User: The target is a DUF4224 domain-containing protein from Alcaligenaceae.

Target sequence: MPETSILLKRPELEELTGTKQPLRMAAWLERRHWVYEPPERRGEIPKVSRQHFEDRMSGKSTTPRRSGPRVDFFLTS

Starting nanobody, numbered sequentially: QVQLQESGGGLVQPGGSLRLSCAASGFISKGNARGWFRQAPGKEREFVAASIPSFGFTNYADSVKGRFTISTDNAKNTVYLQMNSLNSGDTAVYYCAARKTVDGYVRSAEDYDYWGQGTQVTVSS

In silico complex, binder last:
């Protein structure tokens, strides 16, 4: 089964969530309303589809995107 | 604090090509989006292209798809925009931008934390 074509790999989840710990990864995903499957066994990472990642990054969704510090938009140059 | 500096703008003939560069003077994680926006006189700033290097992810505005290519050079901490088949509608100030966080729409300017000063691109006959 080609995990790279379907699910985000561990290094990608580490980059996305900022942590190497699967339970903290899941907590990060939950707080920001990502679609994922929780780990079922110790050491397993949460399962996040590559398509969901791409949809979230590329598509305008109804989610307001306030998952971290938000700086004001700068209009000056 | 990250500072972004665009370069490579200028005057070009219709149908011509130009390559913009955006050098960053601070750390931007490869998991964070960086992108290009542009603003023509009297118009709102619009999205052009974005990249999230760690994921091999790119996204383009429909008006530039197939003509523009965003790329990165990790060693130089630099983002590029290759612009081909330019037309008068591409005349604008082009801004490089980057986010501090991974989560967010790559097309929404309000989600970008760092901005360059802009570089002028002018397409004229």
């Amino acid at each position: 089964m080609p995990e790279t074509s379907i699910l985000l790999k561990r290094p990608e989840l580490e980059e996305l969530t900022g942590t190497k710990q699967p339970l903290r990864m899941a907590a990060w995903l939950e707080r920001r309303h990502w679609v994922y499957e929780p780990p079922e066994r110790r050491g397993e990472i949460p399962k996040v589809s590559r398509q969901h990642f791409e949809d979230r990054m590329s598509g305008k969704s109804t989610t307001p995107r306030r998952s971290g510090p938000r700086v004001d938009f700068f209009l000056t140059s | 604090q990250v500072q972004l500096q665009e370069s490579g703008g200028g005057l070009v003939q219709p149908g011509g090509s130009l390559r913009l560069s955006c050098a960053a003077s601070g750390f931007i994680s490869k998991g964070n989006a960086r992108g290009w926006f542009r603003q023509a006189p009297g118009k709102e700033r619009e999205f052009v292209a974005a990249s999230i290097p760690s994921f091999g992810f790119t996204n383009y505005a429909d008006s530039v798809k197939g003509r523009f290519t965003i790329s990165t050079d990790n060693a130089k901490n630099t983002v590029y925009l290759q612009m081909n088949s330019l037309n008068s509608g591409d005349t604008a100030v082009y801004y490089c931008a980057a986010r501090k966080t991974v989560d967010g729409y790559v097309r929404s300017a309000e989600d970008y934390d760092y901005w360059g000063q802009g570089t002028q691109v002018t397409v004229s006959s």

All structures and binding outcomes here are computational predictions, and none has been measured.

The first variant makes the binder substitutions F55I, V102L and V106T. F55 in CDR2 contacts target L8, E12, L16 and F53; in CDR3, V102 touches target L16, and V106 meets target M57 through packing and a backbone hydrogen bond. Does it retain, exceed or fall short of the starting binding?

Reply: It is predicted to fall short. No reliable pose emerges. Losing the broad aromatic contact may matter, but the three effects cannot be separated.

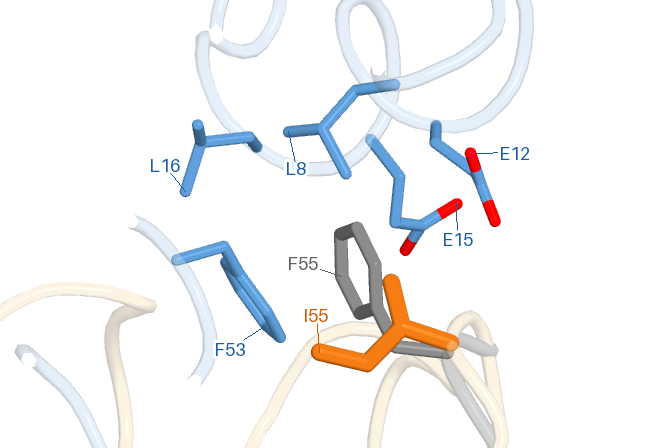
F55I, overlaid on the earlier pose near target L8, E12, L16 and F53, with the old side chain gray, the new orange and target residues blue. These views use one predicted model apiece and draw its polar contacts as dashes; the text follows the consensus of the predictions, so the two can differ.

User: Binder S29 in CDR1 hydrogen-bonds to target E15, while D103 in CDR3 contacts target W28, R32 and W34 and salt-bridges target R56. Is S29R with D103E a gain in affinity?

Reply: Yes, predicted affinity improves, making this the current lead. R29 salt-bridges target E15 and hydrogen-bonds to its backbone. E103 pairs with target R32 and R56 and hydrogen-bonds to target W34. Both longer side chains reach opposite charges, so either could contribute.

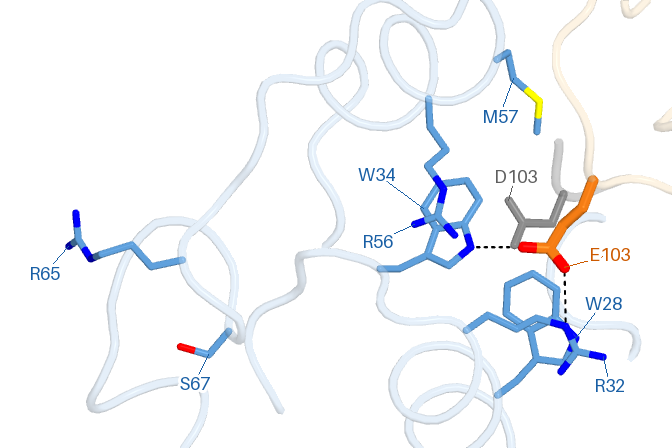
D103E beside target W28, R32, W34 and R56.

User: Binder V102 now rests against target L16 and W28. In which direction does V102P push binding?

Reply: Downward, in the prediction. Proline keeps target L16 but loses W28, and its rigid backbone may also alter the loop.

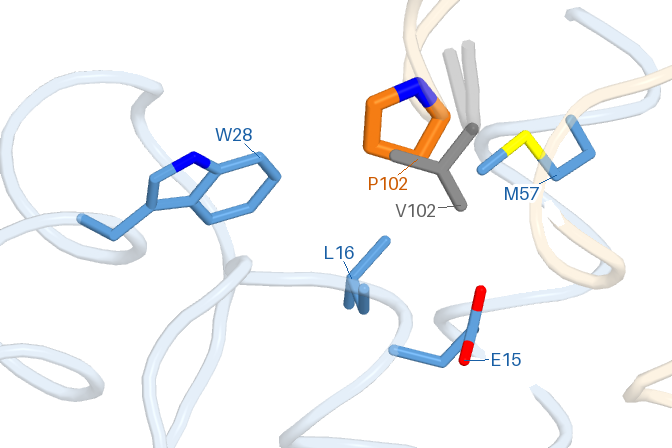
V102P beside target L16 and W28.

User: Binder S54 in CDR2 grazes target E12 and E15, E103 pairs with the two target arginines, and Y105 in CDR3 lies on target G59. Do S54G, E103Q and Y105M together match the current lead?

Reply: They are predicted to fall short. G54 brushes only target E12, and M105 still meets target G59. Neutral Q103 loses both salt bridges and the hydrogen bond, a plausible cause, though it is not isolated.

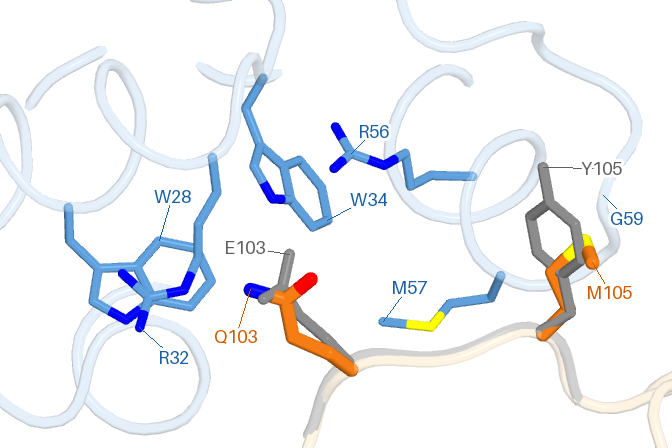
E103Q and Y105M near target W28, R32, W34, R56 and G59.

User: Is V102K, at the contact with target L16 and W28, a gain-of-affinity substitution?

Reply: No, it reduces predicted affinity. Lysine touches both residues, but binder E103 loses its bonds to target W34 and R56, and binder R29 its hydrogen bond. A positive charge probably suits this nonpolar patch poorly.

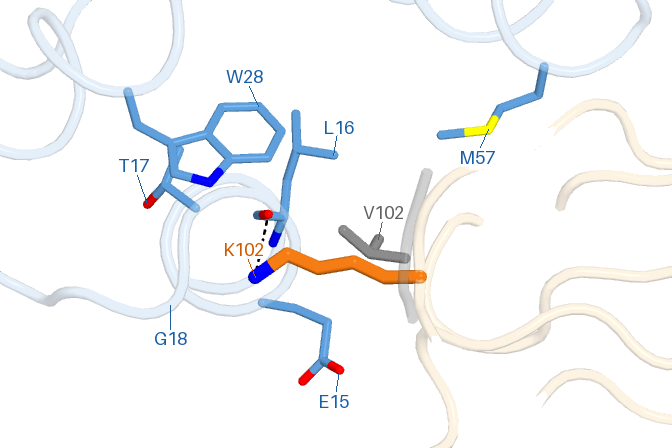
V102K beside target L16 and W28.

User: Which way do S54T, F55Q and E103Y push binding? They replace the light touch on target E12 and E15, the ring against target L8, L16 and F53, and the acid facing the target arginines.

Reply: Sharply downward, by prediction, with no dependable pose. Removing both a hydrophobic anchor and a charge pair may be too much.

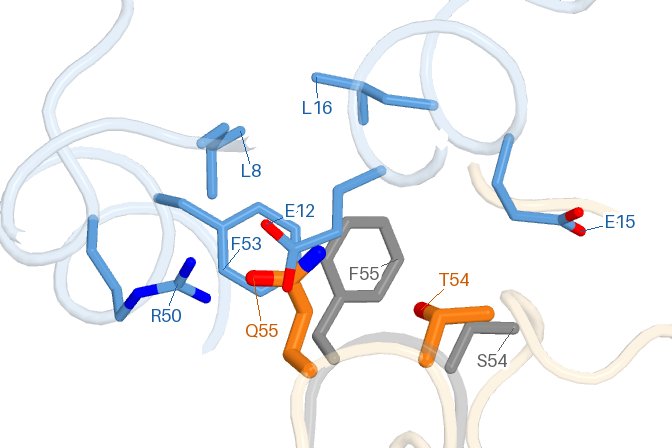
F55Q and S54T, overlaid on the earlier pose near target L8, E12, E15, L16 and F53.

User: Binder F57 in CDR2 sits against target E54 and M57. Does F57H retain the current lead's binding?

Reply: It is predicted to fall far short, and the pose becomes uncertain. A smaller, more polar ring likely covers the methionine less well.

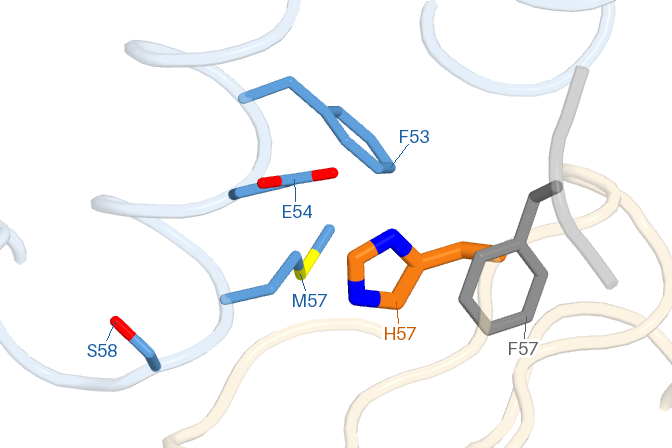
F57H near target F53, E54, M57 and S58.

User: Binder R29 holds target E15 by a salt bridge and a hydrogen bond. Does R29H gain affinity?

Reply: No, predicted affinity drops steeply, with no trustworthy pose. Histidine is shorter and mostly neutral, so it probably cannot replace those bonds, although serine here also lacked charge and still gave a pose.

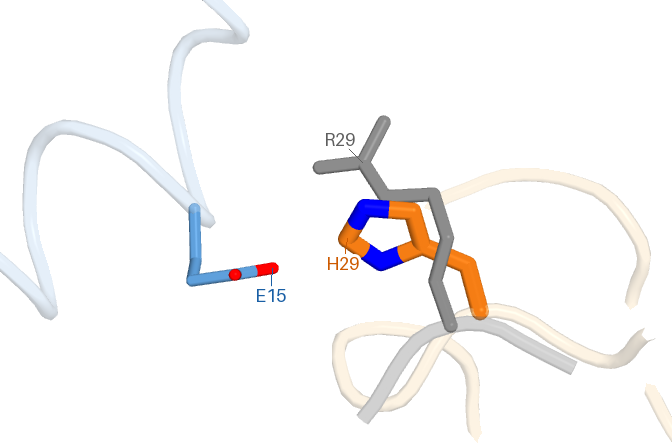
R29H near target E15.

User: Where does V102W, again at target L16 and W28, send binding?

Reply: Far downward in the model, which cannot place the binder confidently. Tryptophan's double ring may be too bulky for this spot.

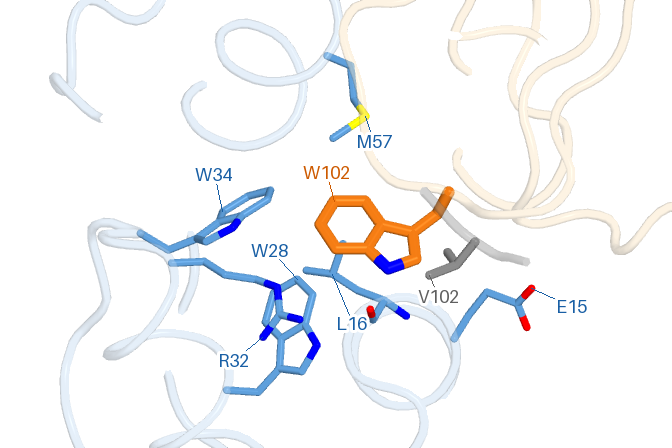
V102W near target L16, W28 and M57.

User: Binder K30 in CDR1 only skims target E15, and Y105 lies on target G59. How does K30S with Y105S compare?

Reply: Its predicted binding exceeds the current lead's, so both substitutions carry forward. The serines make only faint contacts, but binder N59 gains a hydrogen bond to target S58. Shedding bulk may let the surfaces settle together.

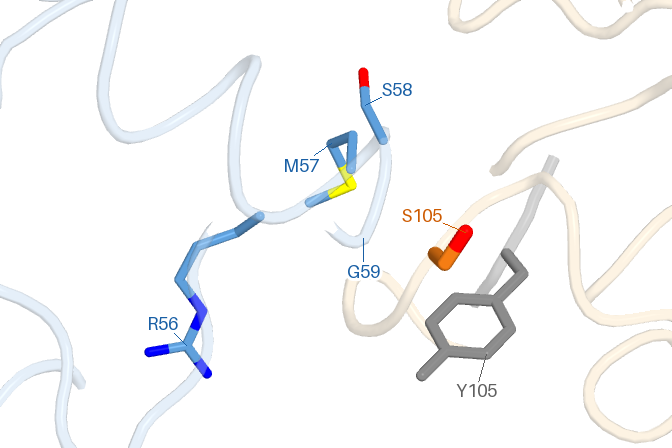
Y105S beside target R56, M57, S58 and G59.

User: Binder S54 grazes target E12 and E15, R99 in CDR3 brushes target M57, and S105 skims target R56 through G59. Do S54N, R99N and S105I raise affinity?

Reply: No, predicted affinity falls greatly. N54 hydrogen-bonds to target E15 and I105 to the target M57 backbone, while N99 has no lasting contact and binder N59 releases target S58. These changes do not readily explain so large a drop.

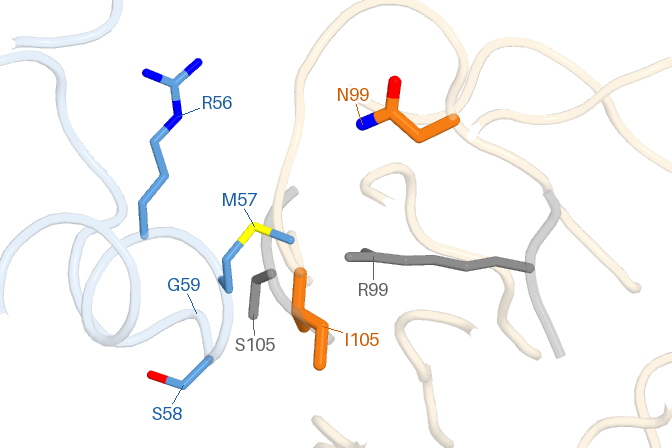
S105I and R99N near target R56, M57, S58 and G59.

User: In which direction does S54L alone, beside target E12 and E15, push binding?

Reply: Predicted binding stays about level, and the current lead remains. Leucine packs against both glutamates, but binder R29 and G31 lose hydrogen bonds to target E15, perhaps cancelling the benefit.

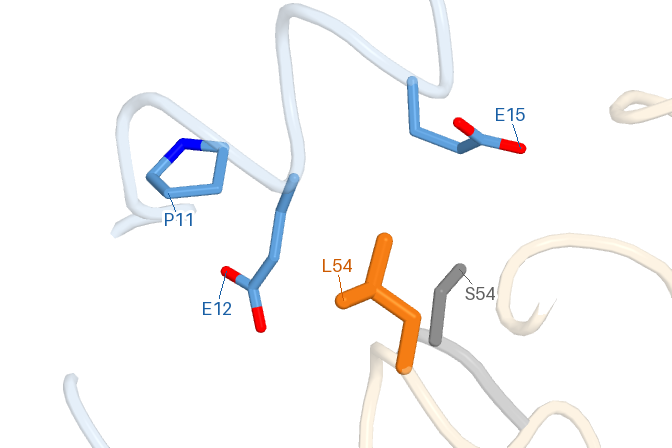
S54L beside target P11, E12 and E15.

User: Binder E103 currently contacts target W28 and bonds to target R32 and W34, while V106 holds target M57. Does E103W with V106A retain binding?

Reply: It falls far short in the prediction. W103 touches only target W28, and A106 keeps the backbone bond but not the packing. Both the lost salt bridge and the lost nonpolar contact could be costly.

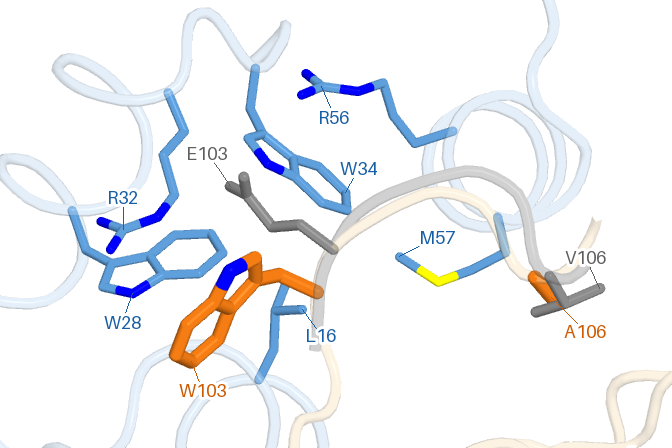
E103W and V106A near target W28, R32, W34 and M57.

User: Binder V102 meets target L16 and W28, and S105 lies loosely along target R56 through G59. Is V102L with S105T a gain?

Reply: No, modelled affinity decreases. T105 hydrogen-bonds to the target M57 backbone, but L102 loses target W28, and binder R29, F55 and E103 each lose a contact. Leucine's shape may disturb the surrounding fit.

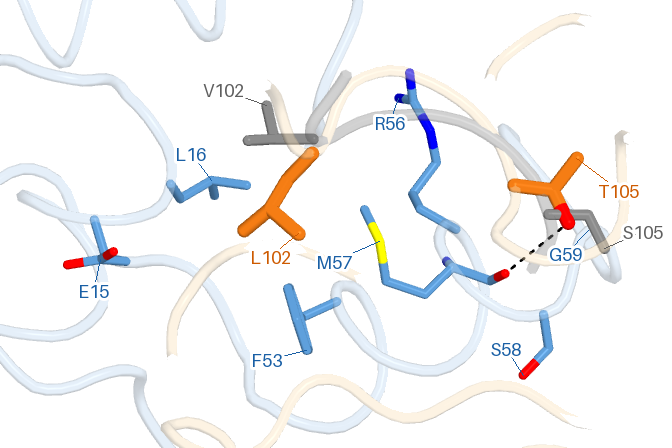
V102L and S105T near target L16, F53 and M57.

User: Binder G31 in CDR1 bonds through its backbone to target E15, F57 covers target E54 and M57, and S105 brushes target R56 through G59. Which way do G31N, F57Y and S105G move binding?

Reply: Steeply downward, as computed, leaving no credible pose. Together with F57H, this hints that position 57 dislikes polar groups, though either other substitution could be responsible.

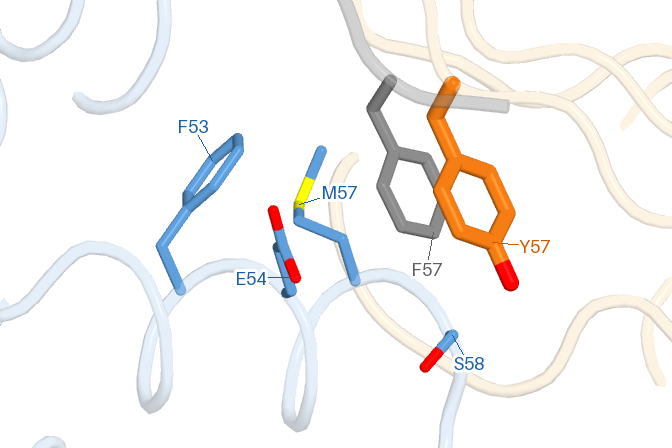
F57Y near target F53, E54, M57 and S58.

User: Binder S54 grazes target E12 and E15, G56 in CDR2 has no stable contact, and V102 meets target L16 and W28. How do S54L, G56R and V102P together compare with the current lead?

Reply: They are predicted to exceed it, and all three carry forward. L54 packs against both target glutamates, binder R56 just reaches target T4, and P102 keeps only target L16. Binder R29 and G31 lose hydrogen bonds to target E15, so the contacts do not explain the gain. Neither S54L nor V102P helped alone, which points to G56R or the combination.

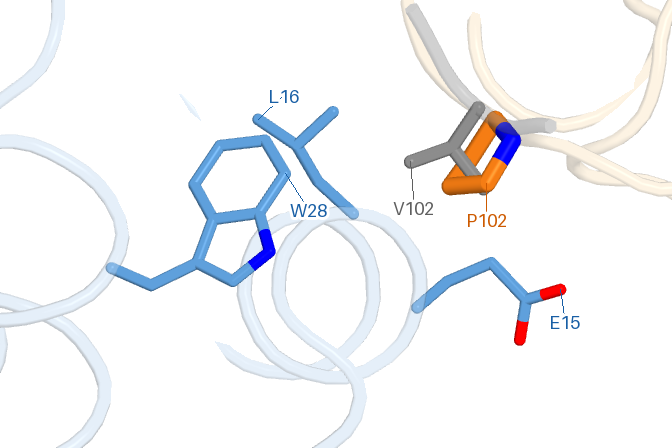
V102P near target E15, L16 and W28.

User: Is S105T alone, at the light contact with target R56 through G59, a gain-of-affinity substitution?

Reply: No, predicted affinity is essentially unchanged, so serine stays. Threonine hydrogen-bonds to the target M57 backbone, but that bond may merely replace one to water.

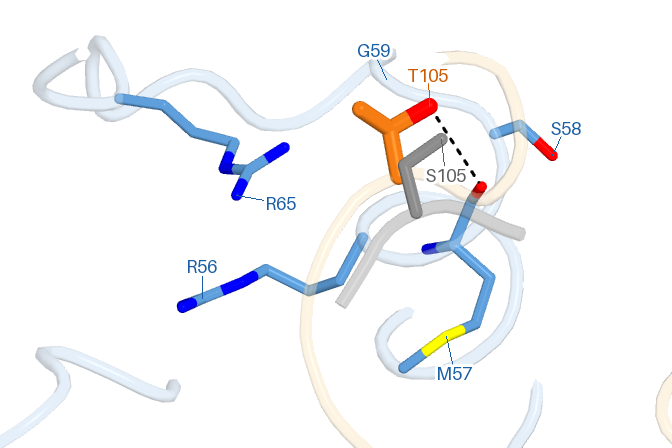
S105T beside target R56, M57, S58 and G59.

User: Binder P102 touches just target L16. In which direction does P102F push binding?

Reply: Upward, by prediction, giving a new current lead. F102 contacts target E15, L16, F53 and M57, while binder I52 gains target F53 and binder S105 bonds to the target M57 backbone. A single flat ring seems to fill this nonpolar patch, whereas tryptophan, tried on an earlier lead, may have crowded it.

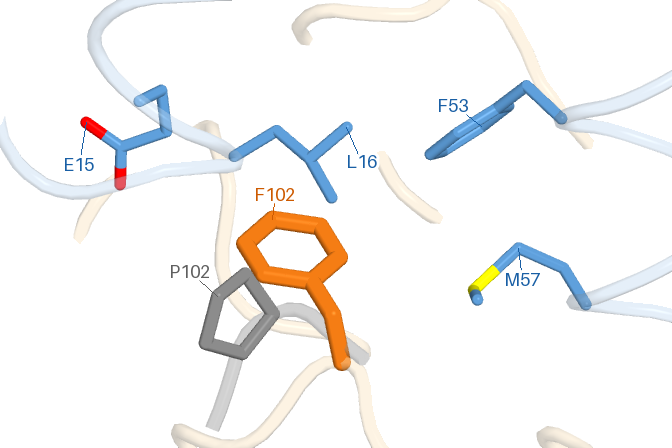
P102F beside target E15, L16, F53 and M57.

User: Which design is best overall, and what does this target want?

Reply: The P102F variant is best, with a confidently modelled interface and far better predicted binding than the start. Relative to the start, it carries S29R, K30S, S54L, G56R, V102F, D103E and Y105S.

Final sequence: QVQLQESGGGLVQPGGSLRLSCAASGFIRSGNARGWFRQAPGKEREFVAASIPLFRFTNYADSVKGRFTISTDNAKNTVYLQMNSLNSGDTAVYYCAARKTFEGSVRSAEDYDYWGQGTQVTVSS

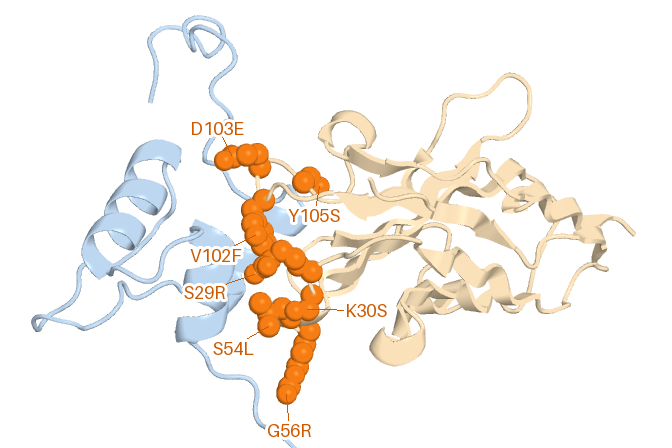
The final complex, with the target pale blue, the binder pale orange and side chains that differ from the start as orange spheres.

The predictions favor a hydrophobic center over target L8, L16, F53 and M57, supplied by phenylalanines at binder positions 55, 57 and 102, with I52 and V106 alongside. Around it they favor complementary charges: arginine at binder 29 for target E15, and glutamate at binder 103 for target R32. Binder V106, N59 and a small polar residue at 105 add hydrogen bonds to target M57 and S58.

They disfavor histidine at binder 29 or 57, and lysine or tryptophan at 102. Replacing binder F55, E103 or V106 also looks risky, though those losses all came in combined variants.